# An antibody Fv against a winged helix-turn-helix protein

The starting design is an antibody Fv set against the strands and adjoining loops of a winged helix-turn-helix domain-containing protein from Bacillota.

Target: MKRMSKSTQAQRVLEYIEQFGSITQIDAIQDLGVMRLAARIADLRQLGYSICSTTETVKNRYGDTCYVKRYFLHFEEGEAVEG

Starting design: VH: EVQLQQSGPELVQPGASVKISCKTSGYPLTLPNIHWVKQSHGKSLEWIGGISVRRGIASYKQSFKDKATLTVDKSSSTAYMELNSLTSEDSAVYYCATLAYKYWGQGTLVTVSA VL: DILLTQSPAILSVSPGERVSFSCRASQSVEDNLHWFQQRINGSPRLLIEYDTILASGIPSRFSGSGSGTDFTLTINSVESEDIADYYCQQNFQFPLTFGSGTKLEIK

Folding the sequences together gives this model.
Amino acid sequence: MKRMSKSTQAQRVLEYIEQFGSITQIDAIQDLGVMRLAARIADLRQLGYSICSTTETVKNRYGDTCYVKRYFLHFEEGEAVEG
Amino acid sequence: EVQLQQSGPELVQPGASVKISCKTSGYPLTLPNIHWVKQSHGKSLEWIGGISVRRGIASYKQSFKDKATLTVDKSSSTAYMELNSLTSEDSAVYYCATLAYKYWGQGTLVTVSA
Amino acid sequence: DILLTQSPAILSVSPGERVSFSCRASQSVEDNLHWFQQRINGSPRLLIEYDTILASGIPSRFSGSGSGTDFTLTINSVESEDIADYYCQQNFQFPLTFGSGTKLEIK
């Protein structure tokens, strides 16, 4: 299991997904300074967050096809509710 | 630790409405999405809809959009589902669940008298 | 809507046997397939999340495999307490859907 150093990074990842709809590893590095997104997603899933993923393709600088995960939560579309 | 306590069984007349409560404890309400699931006797589980308390958004399966209304009261950490215009087809056990379906309420039996 | 088809509808096995439950999705759900157990008169209980990850508190005799459209839940040595209905569920796409279920019986 990952050590407790995860808490701030995991919280920032969760907030990013909620604010912007989804996150990839490059987003995590550039916008959050989080180098191990998959580990933080696993941490959040263990805490009970329903974080789904889909696979995207990108090209590296050599033209090779690479596969990256995009993580998201549902409820970007829905009806506003009284809280 | 985390508990979901649902309101008790309901015996209701056709055409009436019922409001089922799901009180959550053991975690901050701002974390979980709360989902509602129907199970008719001897049948599979059917997702009705879910509510994101944090985002203030509810989503519904199309077949339940005119049947069910999901709300939440943050001050009491309680989610609600109201079912309107009840028919015998609505007789079922209704569950609430949260935290990626890790935690489930005990179920609420709704019986619509013929 | 994504249809989840479970087969067979009923499995009947002896204690100690290995049993596998099948779930097939009508379109890819990638790695977003989850498994639940429901004992008679009980609430559903999460067993496996995200295809293969054993949920907290679940005995190690349970495991999940597969991806995309074809998924399997396995109990490597069935115990009497495993008598239950088993459901797969996807959260890849709204509406969230459950499979039709497989009933496990112990001889």
């Amino acid at each position: 299991m990952k050590r407790m150093s995860k808490s701030t990074q995991a919280q920032r990842v969760l907030e990013y997904i909620e604010q912007f709809g989804s996150i990839t590893q490059i987003d995590a590095i550039q916008d959050l300074g989080v180098m191990r997104l998959a580990a933080r997603i696993a941490d959040l899933r263990q805490l009970g967050y329903s974080i789904c993923s889909t696979t995207e393709t990108v090209k590296n600088r050599y033209g090779d096809t690479c596969y990256v995960k995009r993580y998201f939560l549902h409820f970007e579309e829905g009806e506003a509710v009284e809280g | 630790e985390v508990q979901l306590q649902q309101s008790g069984p309901e015996l209701v007349q056709p055409g009436a409405s019922v409001k089922i409560s799901c009180k959550t404890s053991g975690y901050p309400l701002t974390l979980p999405n709360i989902h509602w699931v129907k199970q008719s006797h001897g049948k599979s589980l059917e997702w009705i809809g879910g509510i994101s308390v944090r985002r203030g958004i509810a989503s519904y399966k199309q077949s339940f959009k005119d049947k069910a209304t999901l709300t939440v009261d943050k001050s009491s950490s309680t989610a609600y589902m109201e079912l309107n215009s009840l028919t015998s087809e609505d007789s079922a056990v209704y569950y609430c669940a949260t935290l990626a379906y890790k935690y489930w309420g005990q179920g609420t039996l709704v019986t619509v008298s013929a | 809507d994504i249809l989840l088809t479970q087969s067979p509808a009923i499995l009947s096995v002896s204690p100690g046997e290995r049993v596998s439950f099948s779930c097939r999705a009508s379109q890819s759900v990638e790695d977003n397939l989850h498994w639940f157990q429901q004992r008679i008169n009980g609430s559903p209980r999460l067993l496996i999340e995200y295809d293969t990850i054993l949920a907290s508190g679940i005995p190690s005799r349970f495991s999940g495999s597969g991806s995309g459209t074809d998924f399997t839940l396995t109990i490597n040595s069935v115990e009497s307490e495993d008598i239950a209905d088993y459901y797969c569920q996807q959260n890849f796409q709204f509406p969230l859907t459950f499979g039709s279920g497989t009933k496990l019986e112990i001889k």

All structures and binding changes described here are computational predictions, not observations. Binder residues carry H: (heavy) or L: (light), target residues have no prefix, and numbering is sequential along each chain.

The light chain lies along Ser50 to Thr55, hydrogen bonding to both backbone and side chains. The heavy chain surrounds Phe75, rests against Gly48 and pairs with the backbone of Glu79 and Val81.

## Around Phe75, Gly48 and Tyr49

Step 1 combines H:G50Y, at a glycine grazing Phe75, with H:L99I, at a leucine resting on Gly48. The swaps leave predicted affinity about unchanged, and neither is kept. H:Ile99 still meets Gly48, while H:Tyr50 only brushes His74 and Glu76, so its bulk apparently adds little.

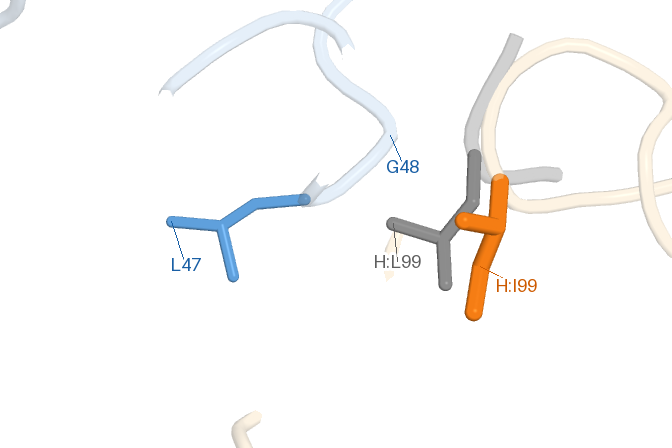
H:L99I beside Leu47 and Gly48, with the old side chain gray, the new one orange and target residues blue. Only one of the repeated predictions is pictured each time, with dashes for its possible hydrogen bonds; a bond that most other predictions lack is treated as absent in the text.

Step 2 makes H:R55Y and L:N91K. The arginine skims Glu18; the asparagine contacts Cys52 and hydrogen bonds to Ser50 and, through its backbone, His74. With these introduced, predicted affinity falls sharply. No reliable complex emerges, though a long, charged lysine may fit this close contact poorly.

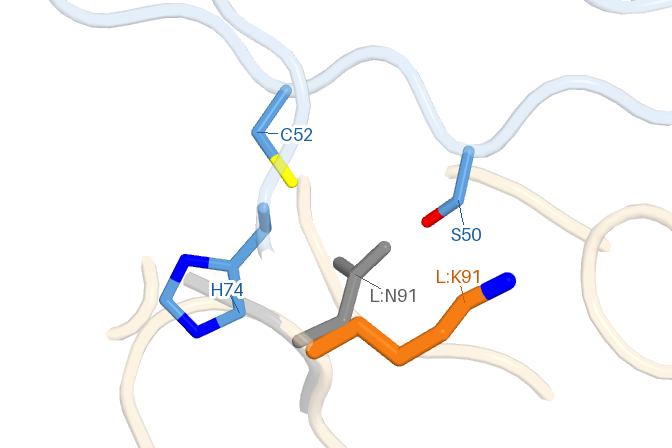
L:N91K with Ser50, Cys52 and His74.

Step 3 pairs H:L31F, at a leucine without lasting target contact, with H:S52N, at a serine against Phe75. According to the prediction, this variant binds better than the starting design, and both swaps carry forward. H:Asn52 still meets Phe75 and H:Phe31 finds no steady partner, leaving the gain unexplained.

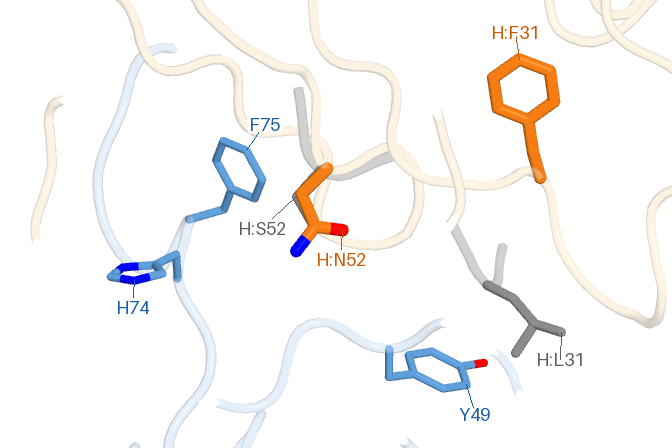
H:S52N and H:L31F with Tyr49, His74 and Phe75.

Step 4 makes H:T30W, where threonine grazes Tyr49, and H:G56N, where glycine shares a backbone hydrogen bond with Val81. Predicted affinity improves over the best design so far, and both are kept. H:Trp30 settles against Tyr49, while H:Asn56 makes no lasting contact. The aromatic packing may outweigh the lost bond.

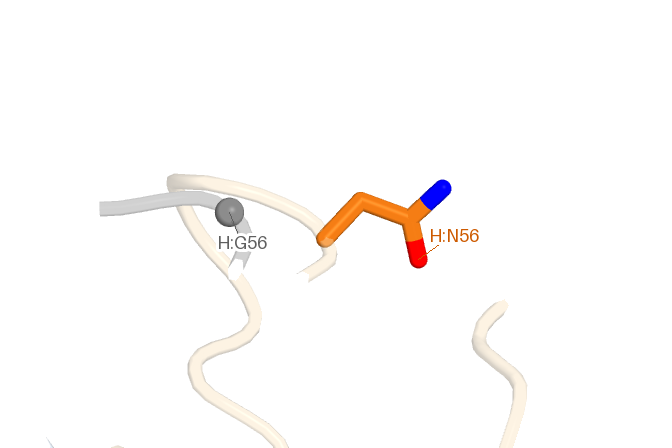
H:G56N, with the old binder laid onto the new pose and no target residue near enough to draw.

## The central strand and the His74 loop

Step 5 joins H:R55L with L:Y50L. The arginine now skims Glu79; the tyrosine lies against Arg45 and Ile51 and hydrogen bonds to the Ile51 backbone. The change greatly decreases predicted affinity. The binder cannot be placed reliably, perhaps because leucine offers neither the tyrosine's ring nor its hydroxyl.

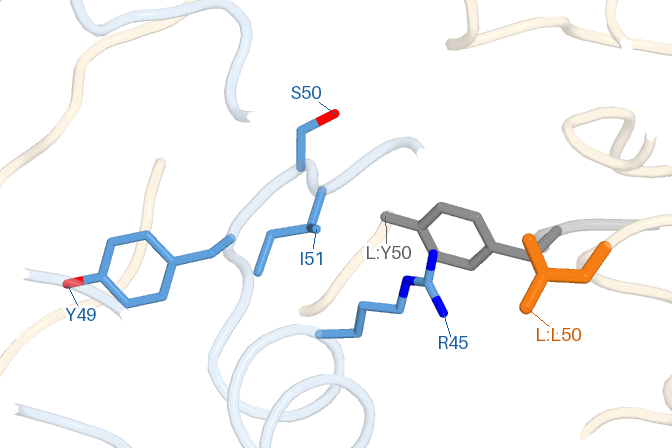
L:Y50L with Arg45, Tyr49, Ser50 and Ile51.

Step 6 tries L:Y50H at that tyrosine and L:F94Y at a phenylalanine touching His74 and Phe75. Predicted affinity holds roughly steady, and neither is kept. In a shifted pose, L:Tyr94 leaves Phe75 and hydrogen bonds to Glu76. L:His50 bonds to Arg45 and the Ile51 backbone, suggesting that another polar ring can serve.

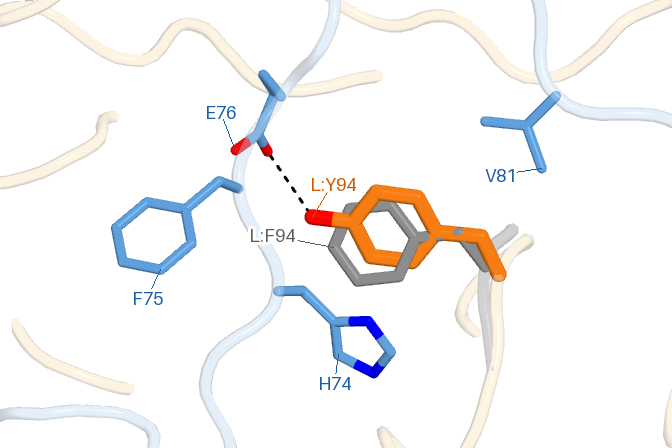
L:F94Y with His74, Phe75, Glu76 and Val81.

Step 7 makes H:I57M and L:N91D, at residues contacting Ala80 and, respectively, Cys52 and His74. The variant is predicted to bind far worse than the best design so far. H:Met57 meets Gly78 instead, and L:Asp91 keeps its backbone bond to His74 but loses Cys52. As with lysine, charge at L:91 may be costly.

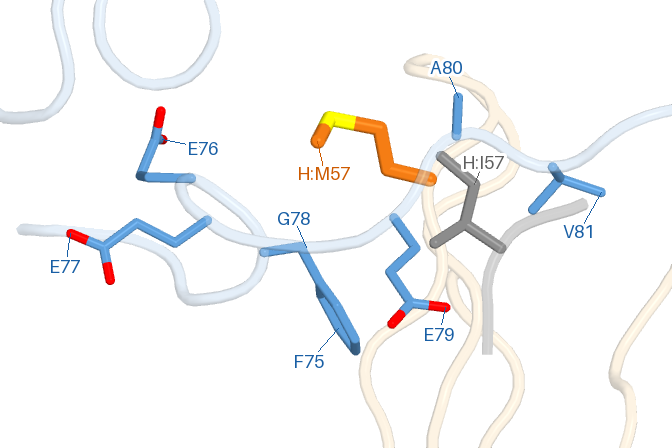
H:I57M beside the loop from Phe75 to Val81.

Step 8 combines H:R55M and L:Q93Y, at residues only brushing Glu79 and His74, respectively. Predicted affinity shows a steep decline. H:Met55 has no steady partner and L:Tyr93 still grazes His74. Elsewhere, H:Lys102 leaves Gly48 and L:Glu30 loses a bond to Thr55, but the contacts do not clearly explain so large a drop.

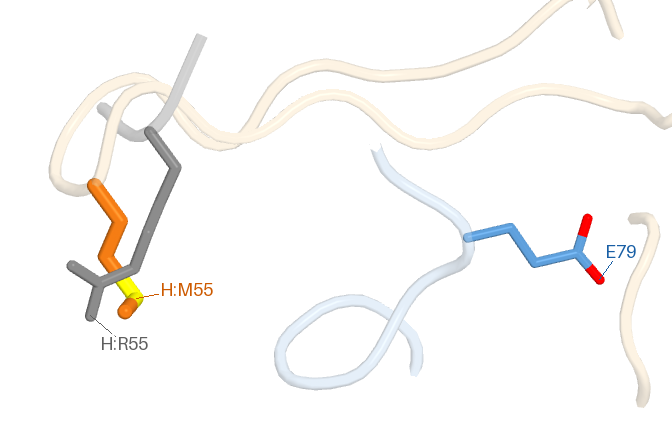
H:R55M with Glu79.

Step 9 makes H:L99V at the Gly48 contact and L:F92E, where phenylalanine lies against Thr54 and Phe72 and its backbone bonds to His74. The change strongly decreases predicted affinity. No dependable structure results; a carboxylate is plausibly a poor substitute for a ring beside Phe72.

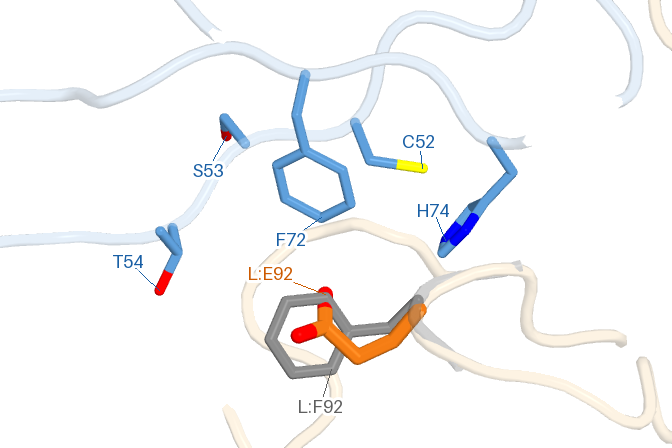
L:F92E laid onto the earlier design's pose, with Thr54, Phe72 and His74.

Step 10 pairs L:E30D, where glutamate hydrogen bonds to Thr54 and Thr55, with L:L96Y, where leucine has no lasting contact. With these introduced, predicted affinity rises, and both carry forward. The shorter L:Asp30 keeps its Thr55 bonds and gains a salt bridge to Lys69. L:Tyr96 takes over His74 and Phe75 from L:Phe94. Either the charge pairing or the ring packing could account for the gain.

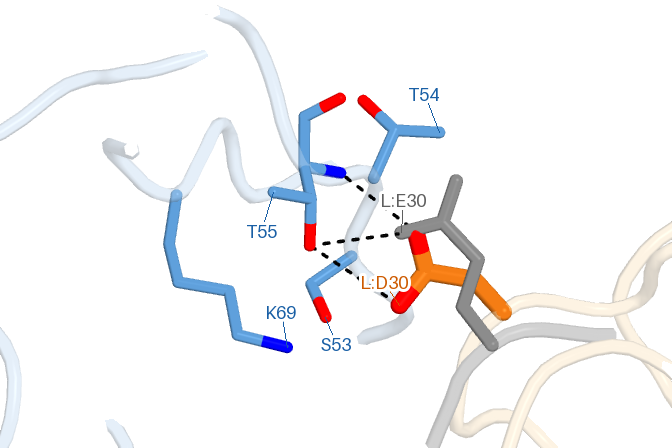
L:E30D with Ser53, Thr54, Thr55 and Lys69.

## From the Arg45 helix to the strands

Step 11 makes H:L99Y at the Gly48 contact and L:Y50V at the Arg45 and Ile51 contact. According to the prediction, the variant binds far worse than the best design so far. The pose shifts: H:Tyr99 spreads across Arg45 to Gly48, while L:Val50 scarcely reaches Arg45. The added packing apparently cannot replace the hold on Ile51.

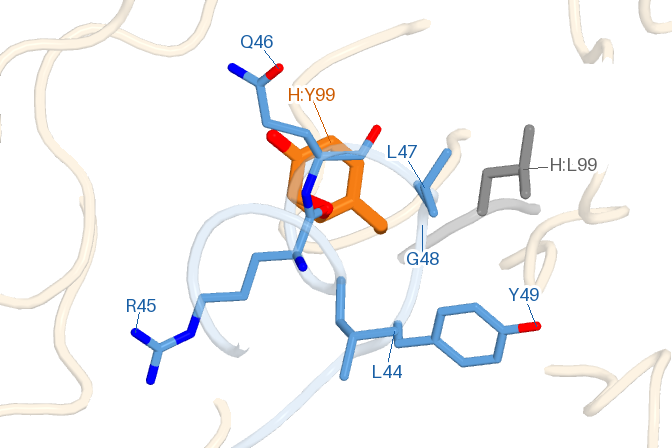
H:L99Y beside Leu44 to Tyr49.

Step 12 combines H:H35S, at a histidine against Phe75, with L:Y50I, at the tyrosine bonded to Ile51. The swaps sharply lower predicted affinity. No trustworthy pose is found, but removing a ring from each of two contact patches could weaken both.

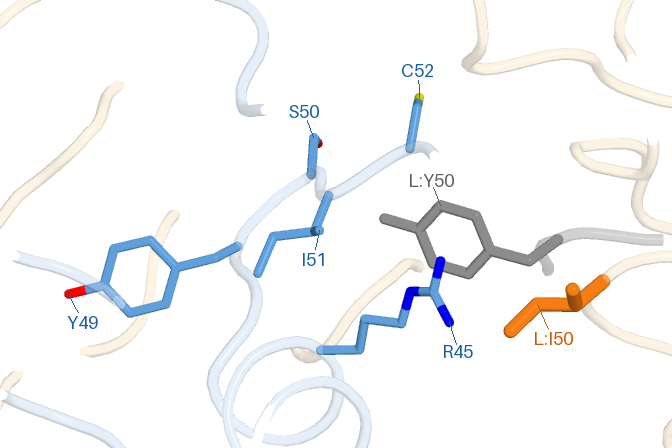
L:Y50I with Arg45 and Tyr49 to Cys52.

Step 13 makes L:Y50M at the same tyrosine and L:N32G, where asparagine contacts Cys52 and bonds to the Ser53 backbone. Predicted affinity falls steeply. The binding geometry is uncertain, though neither new side chain could reproduce the old hydrogen bonds to the target's backbone.

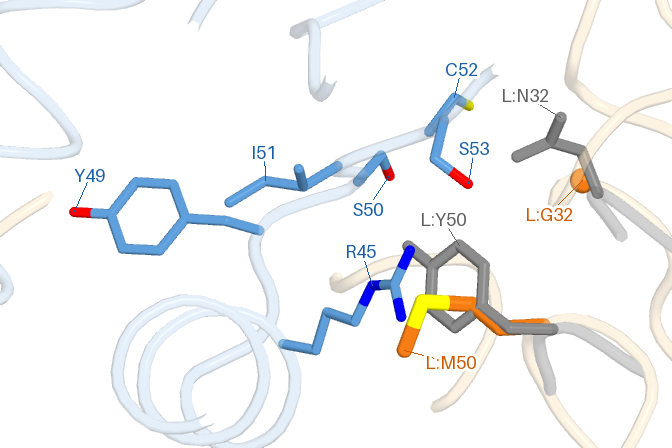
L:Y50M and L:N32G laid onto the earlier design's pose, with Arg45, Ile51, Cys52 and Ser53.

Step 14 repeats L:Y50M, now with L:Q93N at the glutamine skimming His74. The variant is predicted to bind far worse than the best design so far. Placement is again unreliable even with L:Asn32 intact, which points toward the shared tyrosine swap without isolating it.

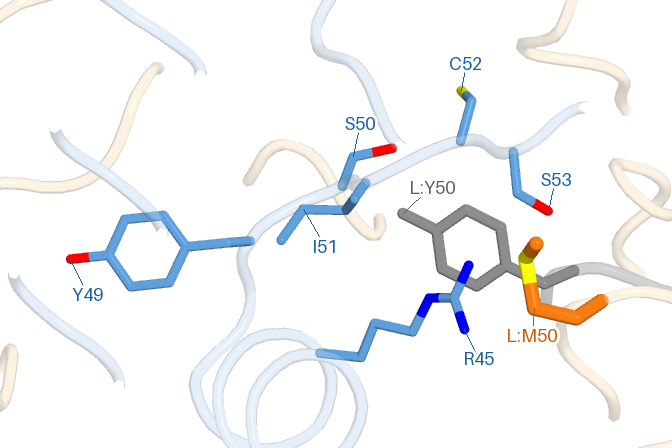
L:Y50M with Arg45 and Tyr49 to Ser53.

Step 15 pairs L:Y50W, at the Arg45 and Ile51 contact, with L:N91S, at the Cys52 contact. Predicted affinity declines from the best design so far. L:Trp50 covers Arg45 and Cys52 but lacks the Ile51 bond, and L:Ser91 only grazes Cys52 and His74. An aromatic ring alone appears insufficient.

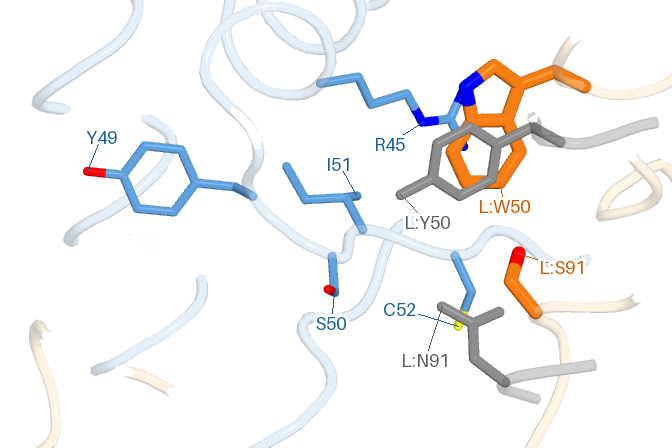
L:Y50W and L:N91S with Arg45 and Tyr49 to Cys52.

Step 16 makes L:Y50Q at the same site and L:Y96G at the tyrosine against His74 and Phe75. The change greatly decreases predicted affinity. In a shifted pose, L:Gln50 retains only Arg45, L:Gly96 hardly reaches His74, and L:Asp30 loses its salt bridge. Losing both rings probably unsettles the light chain's fit.

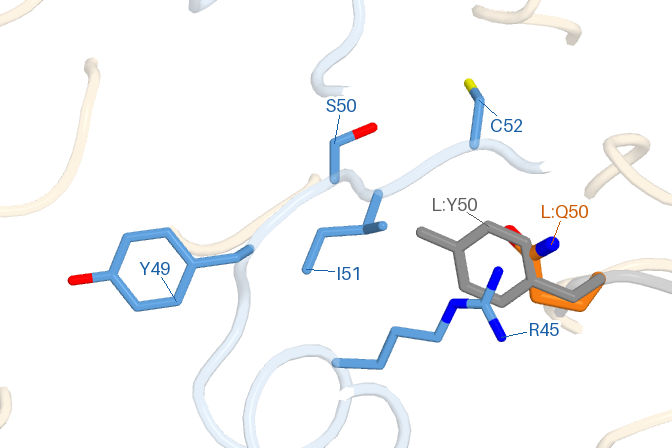
L:Y50Q with Arg45 and Tyr49 to Cys52.

Step 17 joins H:I51V, at an isoleucine without steady contact, with H:A100K, at an alanine against Ser50. With these introduced, predicted affinity drops sharply. H:Lys100 instead meets Arg45 and Gly48, bonding to the Arg45 backbone, and L:Phe92 leaves Thr54. A long, positive side chain may be unfavorable beside the arginine.

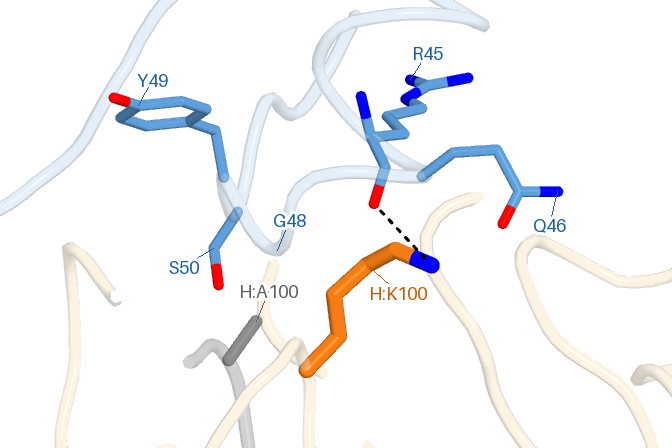
H:A100K with Arg45, Gly48 and Ser50.

Step 18 makes H:R54I and L:D31T. The arginine forms a salt bridge with Glu18; the aspartate forms one with Lys69 and hydrogen bonds to Ser53. Predicted affinity shows no clear departure from the best design so far, which stands. Both bridges disappear, but L:Thr31 hydrogen bonds to Lys69 and L:Phe94 gains His74 and Val81, possibly compensating.

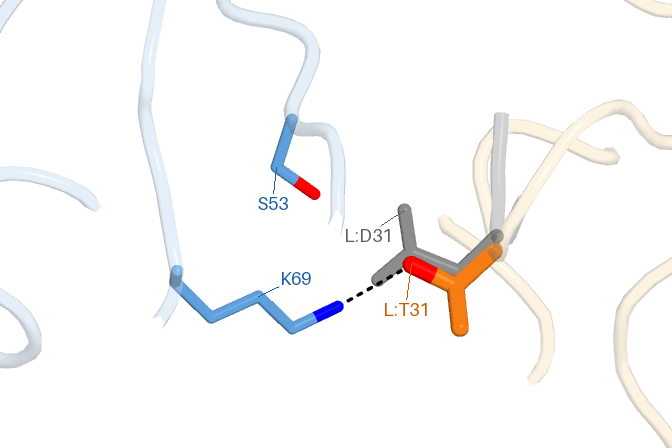
L:D31T with Ser53 and Lys69.

## The whole interface

The best design overall comes from step 10 and carries H:T30W, H:L31F, H:S52N, H:G56N, L:E30D and L:L96Y. It is predicted to bind far better than the start, with moderate confidence in its modelled interface.

Final design: VH: EVQLQQSGPELVQPGASVKISCKTSGYPLWFPNIHWVKQSHGKSLEWIGGINVRRNIASYKQSFKDKATLTVDKSSSTAYMELNSLTSEDSAVYYCATLAYKYWGQGTLVTVSA VL: DILLTQSPAILSVSPGERVSFSCRASQSVDDNLHWFQQRINGSPRLLIEYDTILASGIPSRFSGSGSGTDFTLTINSVESEDIADYYCQQNFQFPYTFGSGTKLEIK

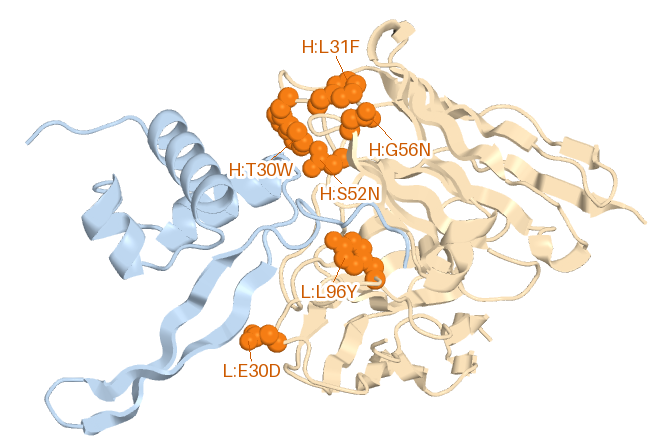
The final complex, with the target pale blue, the binder pale orange and side chains that differ from the start as orange spheres.

Because swaps always come in pairs, preferences at single positions are inferences. The predictions most consistently favor a ring at L:50 that lies against Arg45 and hydrogen bonds to the Ile51 backbone, as tyrosine and histidine do. They also favor aromatics at L:92 against Phe72, L:96 against His74 and Phe75, and H:30 against Tyr49, with H:His35 retained beside Phe75.

Along the strand, the favored design has neutral amides at L:32 and L:91, and a short acid at L:30 reaching Thr55 and Lys69. Near Gly48 and Ser50, the predictions favor leucine or isoleucine at H:99 and a small residue at H:100. The salt bridges of H:Arg54 and L:Asp31 appear replaceable.

The predictions disfavor aliphatic residues, glutamine or tryptophan at L:50, charge at L:91, glutamate at L:92 and lysine at H:100. They also favor keeping H:Arg55, which pairs with Glu77 in the final model and whose every replacement accompanies a large predicted loss.